# Changes to an antibody interface with Sm D2

The target is small nuclear ribonucleoprotein Sm D2 from Fagaceae, a core component of spliceosomal particles. The site addressed by the antibody Fv lies mainly on β-strands and their adjoining loops, and it mixes hydrophobic, polar and charged side chains.

Target sequence: MEEDVVKNEEEEFNTGPLSVLMMSVKNNTQVLINCRNNKKLLGRVRAFDRHCNMVLENVREMWTEVPKTGKGKKKAHPVNKDRFISKMFLRGDSVIIVLRNPK

Starting Fv: VH: QVQLQQSGAELVKPGASVKISCKASGVDFTKGGTNWVKQRPGKGLEWIGQIVPLADFINYNGKFKGKATLTADKSSSTAYMQLSSLSSEDSAVYFCARRSDDLDVQGMAYWGQGTSVTVSS VL: DIQMTQTTSSLSASLGDRVTISCRASQDVYKQLNWYQQKPDGTVKLLIYYASKLLSGVPSRFSGSGSGTDYSLTISNLEQEDIATYFCQQDYGSRATFGGGTKLEIK

Co-folded model of the target and the binder:
Amino acid sequence: MEEDVVKNEEEEFNTGPLSVLMMSVKNNTQVLINCRNNKKLLGRVRAFDRHCNMVLENVREMWTEVPKTGKGKKKAHPVNKDRFISKMFLRGDSVIIVLRNPK
Amino acid sequence: QVQLQQSGAELVKPGASVKISCKASGVDFTKGGTNWVKQRPGKGLEWIGQIVPLADFINYNGKFKGKATLTADKSSSTAYMQLSSLSSEDSAVYFCARRSDDLDVQGMAYWGQGTSVTVSS
Amino acid sequence: DIQMTQTTSSLSASLGDRVTISCRASQDVYKQLNWYQQKPDGTVKLLIYYASKLLSGVPSRFSGSGSGTDYSLTISNLEQEDIATYFCQQDYGSRATFGGGTKLEIK
């Protein structure tokens, strides 16, 4: 009974919706993650759990800012920004979409 | 083996436009970004911007916004940079550069050979 | 923007010397600092990434160090092929910026 449940979870990780994350772990490949805070993360999944909490490595974080102007100035144009993060923890509830290799 | 092959030297007149290509081989073109770097004769390196095709993401150095336009063609694994309204200050060597597919390596591990652009009246 | 300063624009040294090239950031870059070599023919190569990690295939006489705002590249046992211009580059901010470069010449 418990072995069958564990086998089903392992099969789900290999073939179900979490396989997108499992393939990144197995093959050491990048995924694109769209997050709720309007940030995109391009990086490798080192580990994850069933709640999509993740440890990510070698992450390029990408986002758009509208800079605050000082007093008396109009709103500036949006600016695209990115940065490199060598390792991070990502809460599963921040994840919207995971793209493995769209063509 | 990763290679970035850039298009050849350009001699152009002021006010014209030029489009430089950077063809990538031995790499997954869509996952990484292609960076563009300007170097005037005898000067240092100046980052222009990058395009990350997988993310549909382009960011520019503000100095080059309106001057440079970055595009990519996934089917040919080629990045492009168009420079518009050329003036003598645009005469430079332009490099494309990409990060390694080895995700433990950071920085721009692969560089094209450079494309010389000369703007003459 | 994060400014990168290489106060020494040119260095002369003898073969076999130990040379240190400095790079300062206008703010903490958290070791996200890379070093590039540009040979006289214009070719550019990555040498060091993440302040101190040596790219595979780069001779072990190259080393990098530093943290916070202050970083350096050291070349021990200087060789003729080390004639080049060396650039630091920060990878922390959204806009990659390079130092002004340090040209290394052999006496």

All structures and binding outcomes here are computed, not measured. Residues are numbered sequentially along each chain, without an antibody numbering scheme. Each variant is built on and compared with the best design so far, called the incumbent.

## 1. Heavy-chain Leu54Phe

Heavy-chain Leu54, in CDR-H2, rests against target Leu32. Replacing it with phenylalanine increases predicted affinity, and the variant becomes the incumbent.

The ring keeps the Leu32 contact and also reaches target Leu42, Leu99, Arg100, Asn101 and Pro102. It probably covers a largely hydrophobic patch that leucine only partly fills.

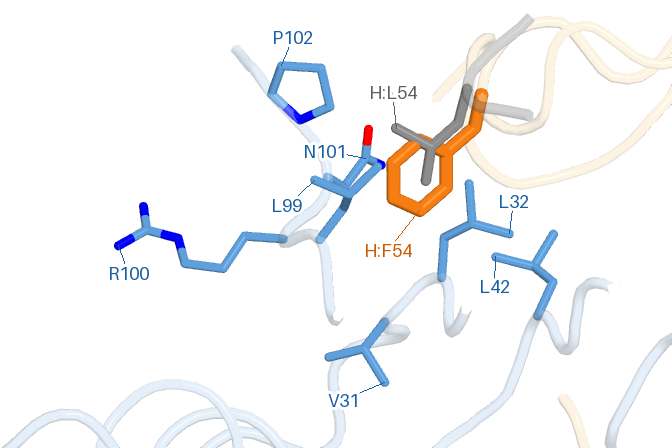
Heavy-chain Leu54Phe, with the old side chain gray, the new one orange and target residues, including Leu32, Leu42, Leu99 and Pro102, blue. Each close-up shows one of several predicted models, with close polar atoms joined by dashes; the text counts only contacts that most of the models share.

## 2. Heavy-chain Leu103Val

In CDR-H3, heavy-chain Leu103 lies against target Gln30 and Arg44 and makes a backbone hydrogen bond to Asn58. Shortening it to valine is predicted to weaken binding.

Valine retains these contacts and adds target Asn28, so the contacts alone do not explain the decline. Leucine stays.

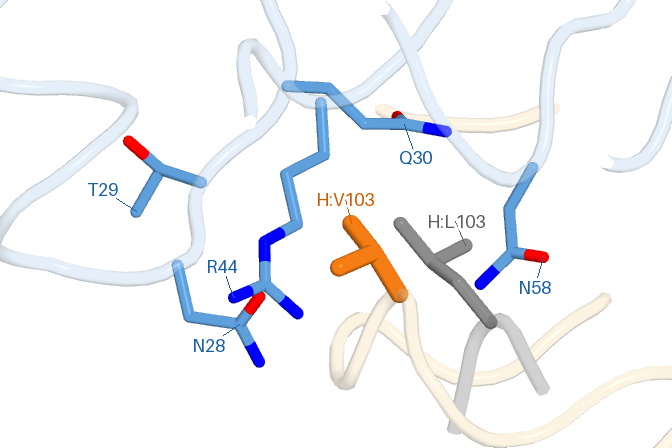
Heavy-chain Leu103Val with target Asn28, Gln30, Arg44 and Asn58.

## 3. Heavy-chain Phe57Gly and Leu103Val

This variant pairs the same valine with glycine in place of heavy-chain Phe57, a CDR-H2 residue that contacts target Met62, Asn80, Lys81 and Asp82. Computed binding goes down sharply.

No reliable bound arrangement emerges. Because Leu103Val alone costs less, the additional damage probably comes from losing the ring, and perhaps from the flexibility of glycine.

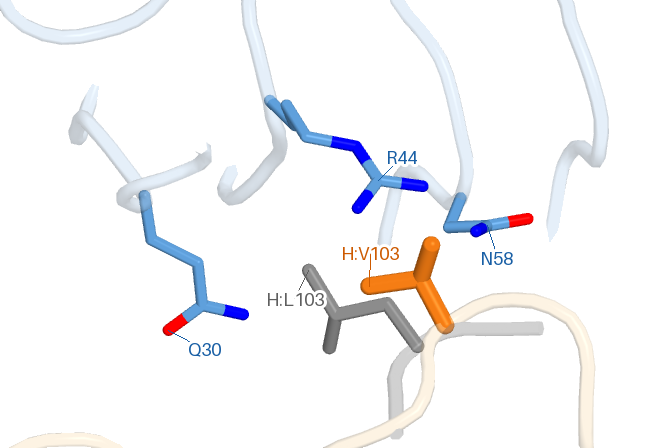
Heavy-chain Leu103Val, superimposed on the earlier design's pose, with target Gln30, Arg44 and Asn58.

## 4. Heavy-chain Leu103Tyr

Tyrosine now replaces heavy-chain Leu103 beside target Gln30, Arg44 and Asn58. The modelled interface deteriorates.

Tyrosine keeps the Gln30 and Asn58 contacts and adds a hydrogen bond to Gln30, but no longer lies against Arg44. With both a smaller and a larger replacement faring worse, the shape of leucine seems to suit this surface.

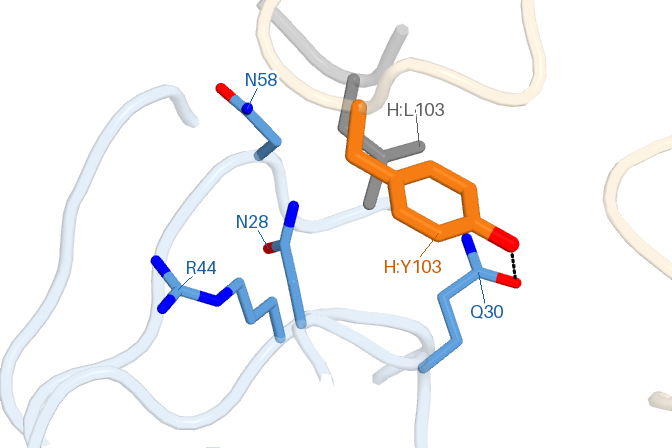
Heavy-chain Leu103Tyr with target Asn28, Gln30, Arg44 and Asn58.

## 5. Heavy-chain Phe54Leu and Phe57Asn

Heavy-chain Phe54, on the patch around target Leu32, reverts to leucine, while heavy-chain Phe57, over target Met62 and Asn80 to Asp82, becomes asparagine. Together they are predicted to be strongly deleterious.

The Fv cannot be placed with confidence. The starting design docks with Leu54, which points to the small, polar residue at position 57 as an added liability.

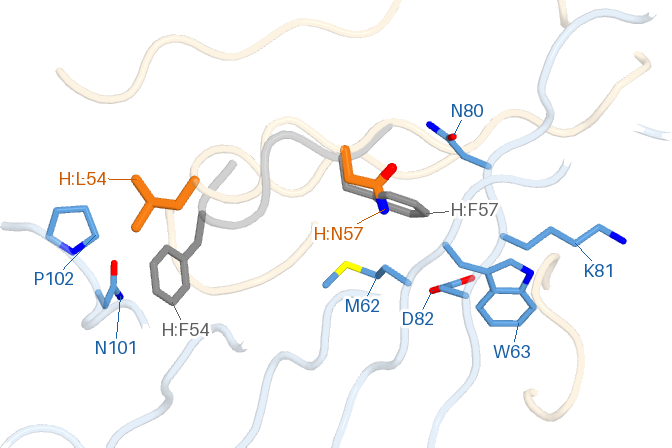
Heavy-chain Phe54Leu and Phe57Asn, overlaid on the earlier design's pose, with target Met62, Asn80 to Asp82, Asn101 and Pro102.

## 6. Light-chain Asp91Ile

Light-chain Asp91, in CDR-L3, forms a salt bridge with target Arg60 in the starting design but only grazes it in the incumbent. A change to isoleucine is predicted to be neutral and is not kept.

Isoleucine sits at the edge of target Arg60 and Phe84, while heavy-chain Lys31 loses its contact with target Asn101. The charge at position 91 appears dispensable in this setting.

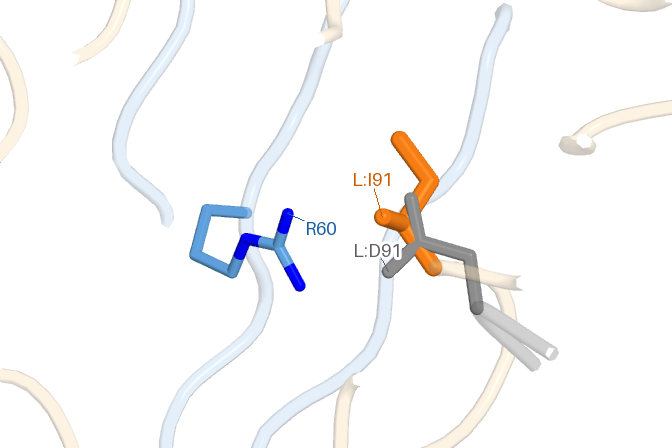
Light-chain Asp91Ile beside target Arg60.

## 7. Heavy-chain Asp104Ser

Heavy-chain Asp104, in CDR-H3, hydrogen-bonds to target Asn58. With serine there, predicted affinity is essentially unchanged, and the incumbent stands.

Serine makes only a glancing contact with Asn58. The lost bond may be worth little, as is common where water can substitute for a polar partner.

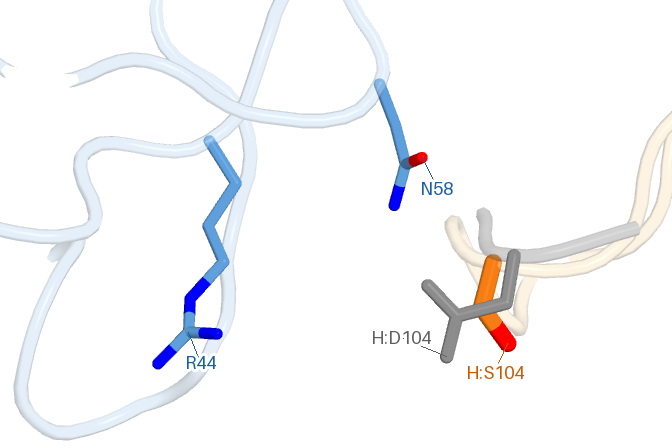
Heavy-chain Asp104Ser with target Arg44 and Asn58.

## 8. Heavy-chain Phe57Val and Ile58Met

Valine replaces heavy-chain Phe57 over target Met62 and Asn80 to Asp82. Methionine replaces the neighboring Ile58, whose backbone hydrogen-bonds to target Asn80. Predicted affinity decreases steeply.

The complex is too uncertain for contacts to be assigned. Valine may be too short to span the surface under the ring, although the methionine could also contribute.

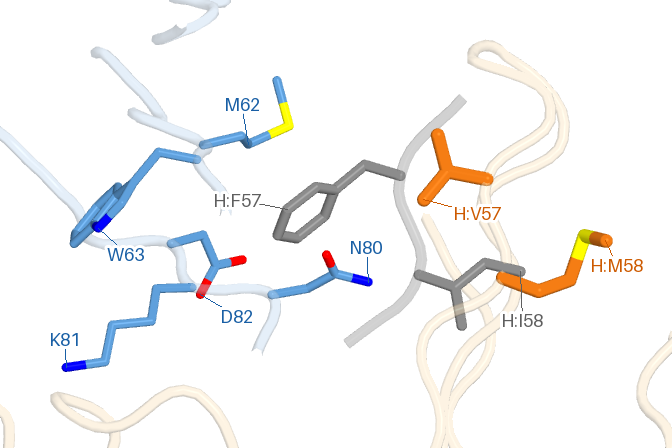
Heavy-chain Phe57Val and Ile58Met with target Met62, Trp63 and Asn80 to Asp82.

## 9. Heavy-chain Phe54Leu and Arg99Leu

Leucine replaces both heavy-chain Phe54, on the target's Leu32 patch, and heavy-chain Arg99, a CDR-H3 residue close to the like-charged target Arg60. The modelled interface deteriorates severely.

No dependable pose remains, so any relief of charge repulsion fails to compensate. Since Leu54 allows docking in the starting design, Arg99 may have a role that its target contacts do not reveal, such as supporting the loop.

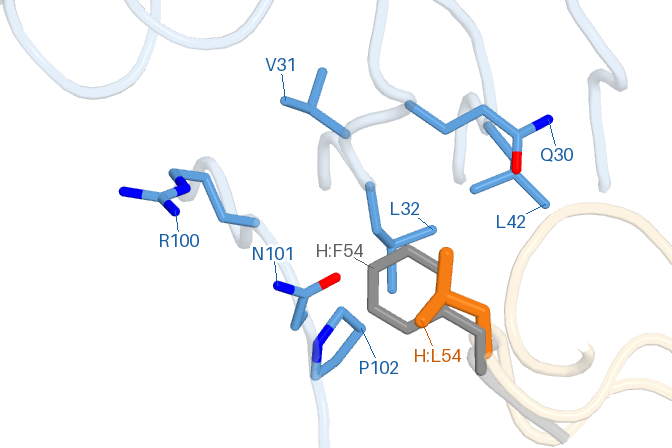
Heavy-chain Phe54Leu with target Leu32, Leu42 and Arg100 to Pro102.

## 10. Heavy-chain Phe57Ser and light-chain Tyr92Asp

Heavy-chain Phe57, against target Met62 and Asn80 to Asp82, becomes serine. Light-chain Tyr92, a CDR-L3 residue that brushes target Arg83, becomes aspartate. The pair is predicted to weaken binding greatly.

The position of the Fv is unresolved, and the two effects cannot be separated. The result does match the other variants lacking Phe57, suggesting that this ring anchors the interface.

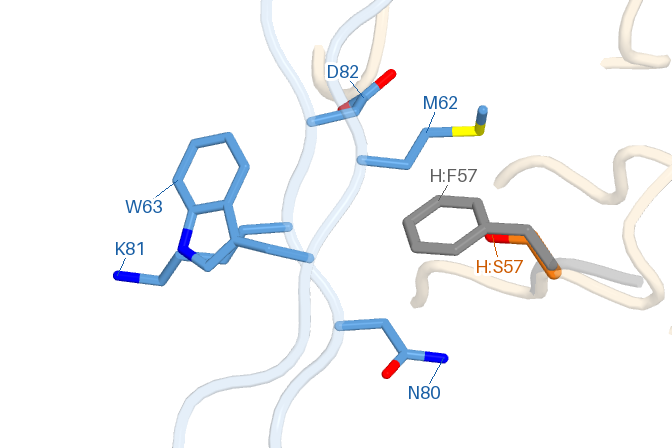
Heavy-chain Phe57Ser, placed on the earlier design's pose, with target Met62, Trp63 and Asn80 to Asp82.

## 11. Heavy-chain Phe54Asn and light-chain Ser94Asn

Asparagine replaces heavy-chain Phe54 on the target's hydrophobic patch. It also replaces light-chain Ser94 in CDR-L3, which touches target Lys81 and hydrogen-bonds to the backbone of Asp82. Computed binding goes down by a wide margin.

The model offers no trustworthy contacts. An amide is plausibly a poor partner for the target's leucines, but disruption at position 94 may share the blame.

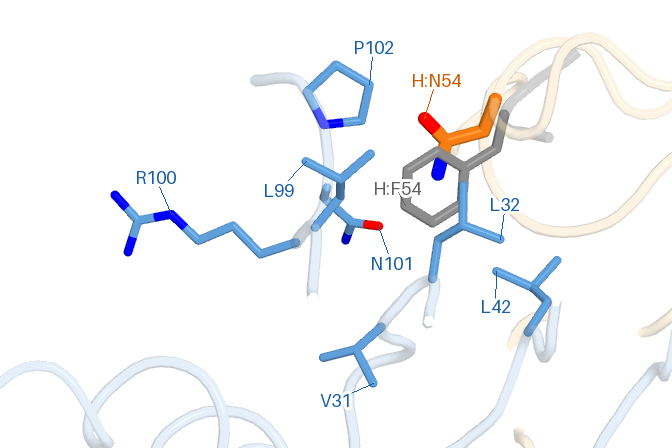
Heavy-chain Phe54Asn with target Leu32, Leu42 and Leu99 to Pro102.

## 12. Heavy-chain Lys31Arg and Phe54Leu

Heavy-chain Lys31, in CDR-H1 against target Asn101, becomes arginine, and heavy-chain Phe54 on the adjacent patch returns to leucine. The combination is predicted to be deleterious.

Arginine keeps target Asn101 and gains Gln30, but leucine holds only Leu32 and Asn101. The added reach apparently does not make up for poorer coverage of the patch.

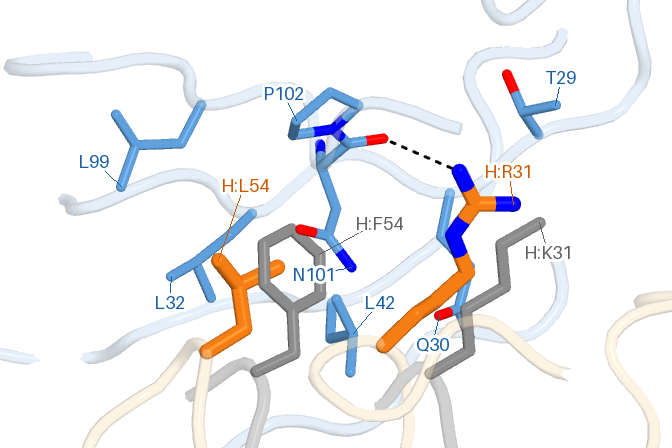
Heavy-chain Phe54Leu and Lys31Arg with target Gln30, Leu32, Leu42 and Asn101.

## 13. Heavy-chain Phe54Ser and light-chain Ser94His

Serine takes the place of heavy-chain Phe54 on the target's Leu32 patch, and histidine that of light-chain Ser94 beside target Lys81 and Asp82. Predicted affinity decreases.

The new serine merely skims target Leu32, Leu42 and Asn101, while histidine keeps Lys81 but loses the bond to Asp82. Either loss could outweigh a new hydrogen bond from heavy-chain Thr30 to the backbone of target Pro102.

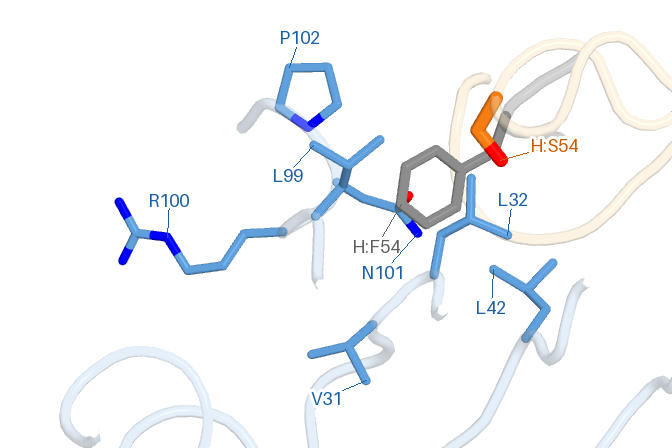
Heavy-chain Phe54Ser with target Leu32, Leu42 and Leu99 to Pro102.

## 14. Heavy-chain Val52Ile and Pro53Val

In CDR-H2, heavy-chain Val52, in faint contact with target Leu42, becomes isoleucine. Heavy-chain Pro53, which has no consistent target contact, becomes valine. The modelled interface improves, and both changes enter the incumbent.

Isoleucine lightly touches target Leu42, Arg60 and Met62, while position 53 still lacks a steady partner. These contacts explain little. The pair may adjust the loop carrying heavy-chain Phe54 and Phe57, but neither change can be credited alone.

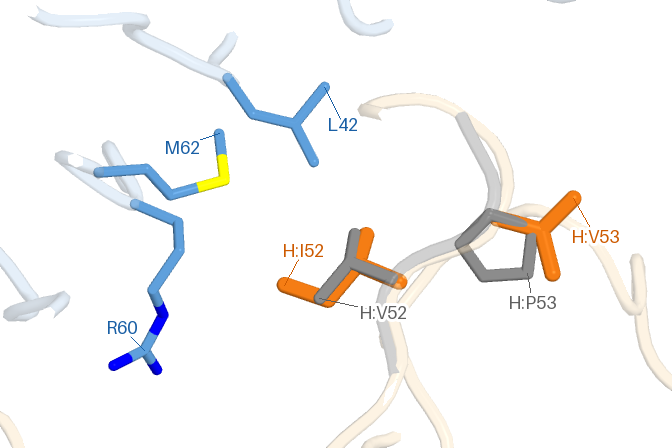
Heavy-chain Val52Ile and Pro53Val with target Leu42, Arg60 and Met62.

## 15. Heavy-chain Thr30Phe and light-chain Ser94Lys

Heavy-chain Thr30, in CDR-H1 at the fringe of target Asn101, becomes phenylalanine. Lysine replaces light-chain Ser94, which now lies against target Lys81 and Asp82 and hydrogen-bonds to both the backbone and side chain of Asp82. Computed binding goes down drastically.

The ring meets target Pro102, and heavy-chain Lys31 gains a bond to the backbone of target Gln30. However, the new lysine loses the Asp82 bonds and brings a positive charge next to target Lys81, while heavy-chain Asn59 loses its packing against target Asn80. Disruption along this strand is a likely cause, though neither change is tested alone.

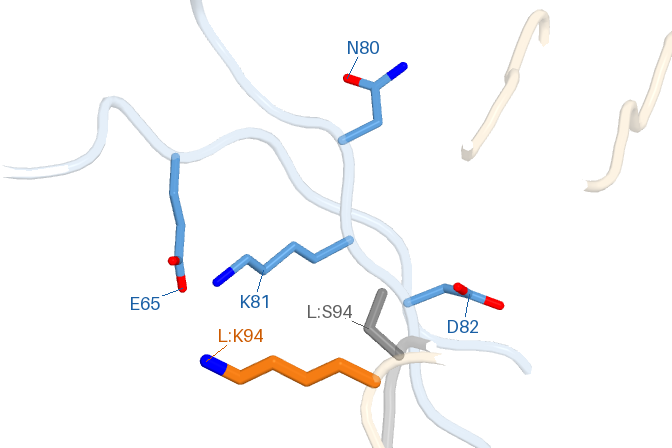
Light-chain Ser94Lys with target Glu65, Asn80, Lys81 and Asp82.

## 16. Heavy-chain Asp28Asn

Heavy-chain Asp28, in CDR-H1, makes marginal contact with target Asn101. Changing it to asparagine leaves computed binding about level, so aspartate is retained.

The amide hydrogen-bonds to the backbone of target Pro102, and heavy-chain Lys31 gains contact with target Gln30. A bond so near the target's C-terminus may add little because chain ends are often mobile.

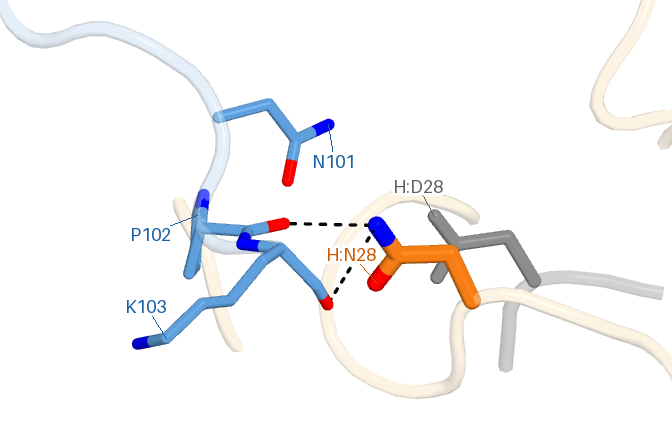
Heavy-chain Asp28Asn with target Asn101, Pro102 and Lys103.

## 17. Light-chain Gln32Val and Asp91Ala

Light-chain Gln32, in CDR-L1 against target Phe84, becomes valine. Light-chain Asp91, loosely touching target Arg60 and Phe84, becomes alanine. The variant is predicted to strengthen binding and takes over as the incumbent.

Valine keeps the Phe84 contact. The backbones of light-chain Ala91 and Tyr92 now hydrogen-bond to target Arg60, and Tyr92 also pairs with the backbone of target Phe84. A compact, nonpolar neighbor for Phe84 may let CDR-L3 settle closer, although this variant alone cannot apportion the gain.

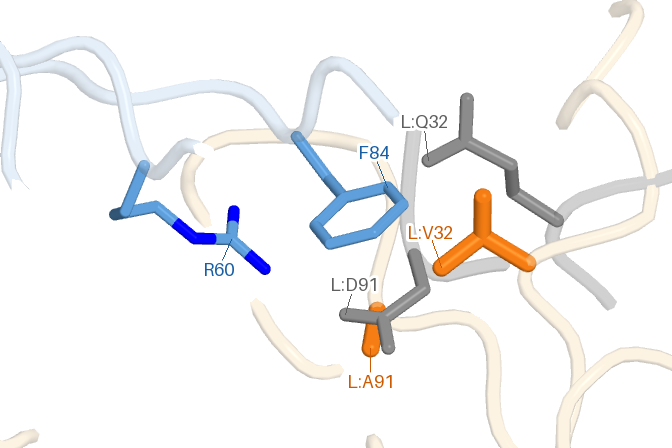
Light-chain Asp91Ala and Gln32Val with target Arg60 and Phe84.

## 18. Light-chain Ala91Asp

Light-chain Ala91, bonded through its backbone to target Arg60, reverts to aspartate. The change is predicted to be neutral, and the incumbent keeps alanine.

Aspartate retains the backbone bond and adds a salt bridge to Arg60, while light-chain Tyr92 loses its bond to that residue, so the effects may cancel. Because the preceding gain survives this reversion, light-chain Gln32Val is its more likely source.

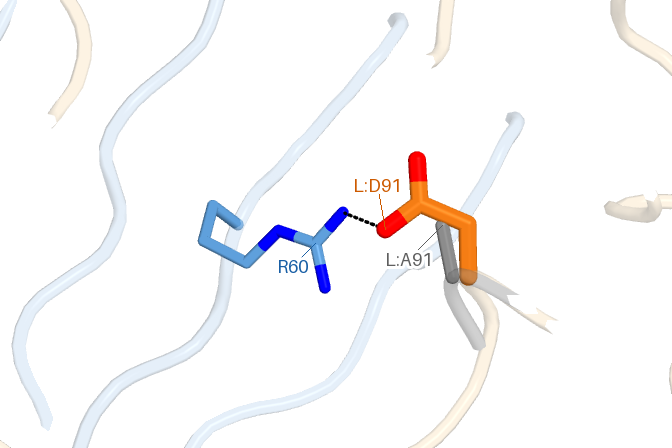
Light-chain Ala91Asp beside target Arg60.

## The best design

Variant 17 is the best overall. It carries heavy-chain Val52Ile, Pro53Val and Leu54Phe with light-chain Gln32Val and Asp91Ala. Its modelled interface is greatly improved over the starting design, although confidence in that interface is only moderate.

Final Fv: VH: QVQLQQSGAELVKPGASVKISCKASGVDFTKGGTNWVKQRPGKGLEWIGQIIVFADFINYNGKFKGKATLTADKSSSTAYMQLSSLSSEDSAVYFCARRSDDLDVQGMAYWGQGTSVTVSS VL: DIQMTQTTSSLSASLGDRVTISCRASQDVYKVLNWYQQKPDGTVKLLIYYASKLLSGVPSRFSGSGSGTDYSLTISNLEQEDIATYFCQQAYGSRATFGGGTKLEIK

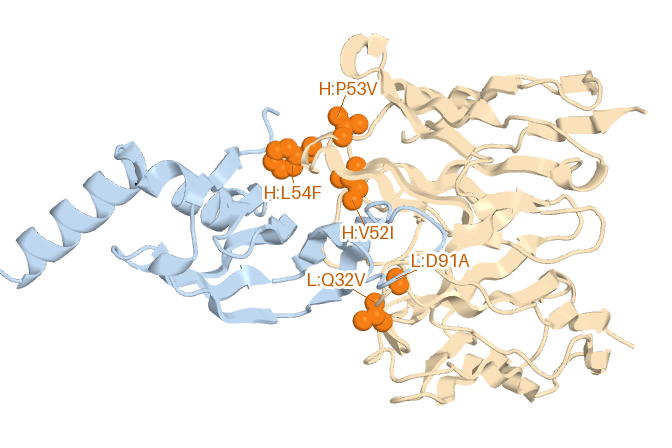
The final complex, with the target pale blue, the binder pale orange and side chains that differ from the start as orange spheres.

## What Sm D2 wants from a binder

The predictions favor two aromatic anchors in CDR-H2. Heavy-chain Phe54 covers the patch around target Leu32, Leu42, Leu99 and Pro102, and heavy-chain Phe57 spans target Met62 and Asn80 to Asp82. Beside them, heavy-chain Ile52 and Val53 are favored as a pair. Leucine is preferred to valine or tyrosine at heavy-chain position 103, against target Gln30 and Arg44, and the nonpolar valine is preferred at light-chain position 32, against target Phe84.

Hydrogen bonds complete the modelled interface, with heavy-chain Gln50, Ile58 and Asn59 and light-chain Ser94 engaging target Asn80 or Asp82. A small serine appears to suit position 94, although it is only ever changed alongside another residue. Negative charge at light-chain position 91 or heavy-chain positions 28 and 104 makes little predicted difference.

The predictions argue against smaller or polar replacements for either aromatic anchor. More tentatively, they also disfavor removing heavy-chain Arg99 and placing a bulky or positively charged side chain at light-chain position 94, next to target Lys81.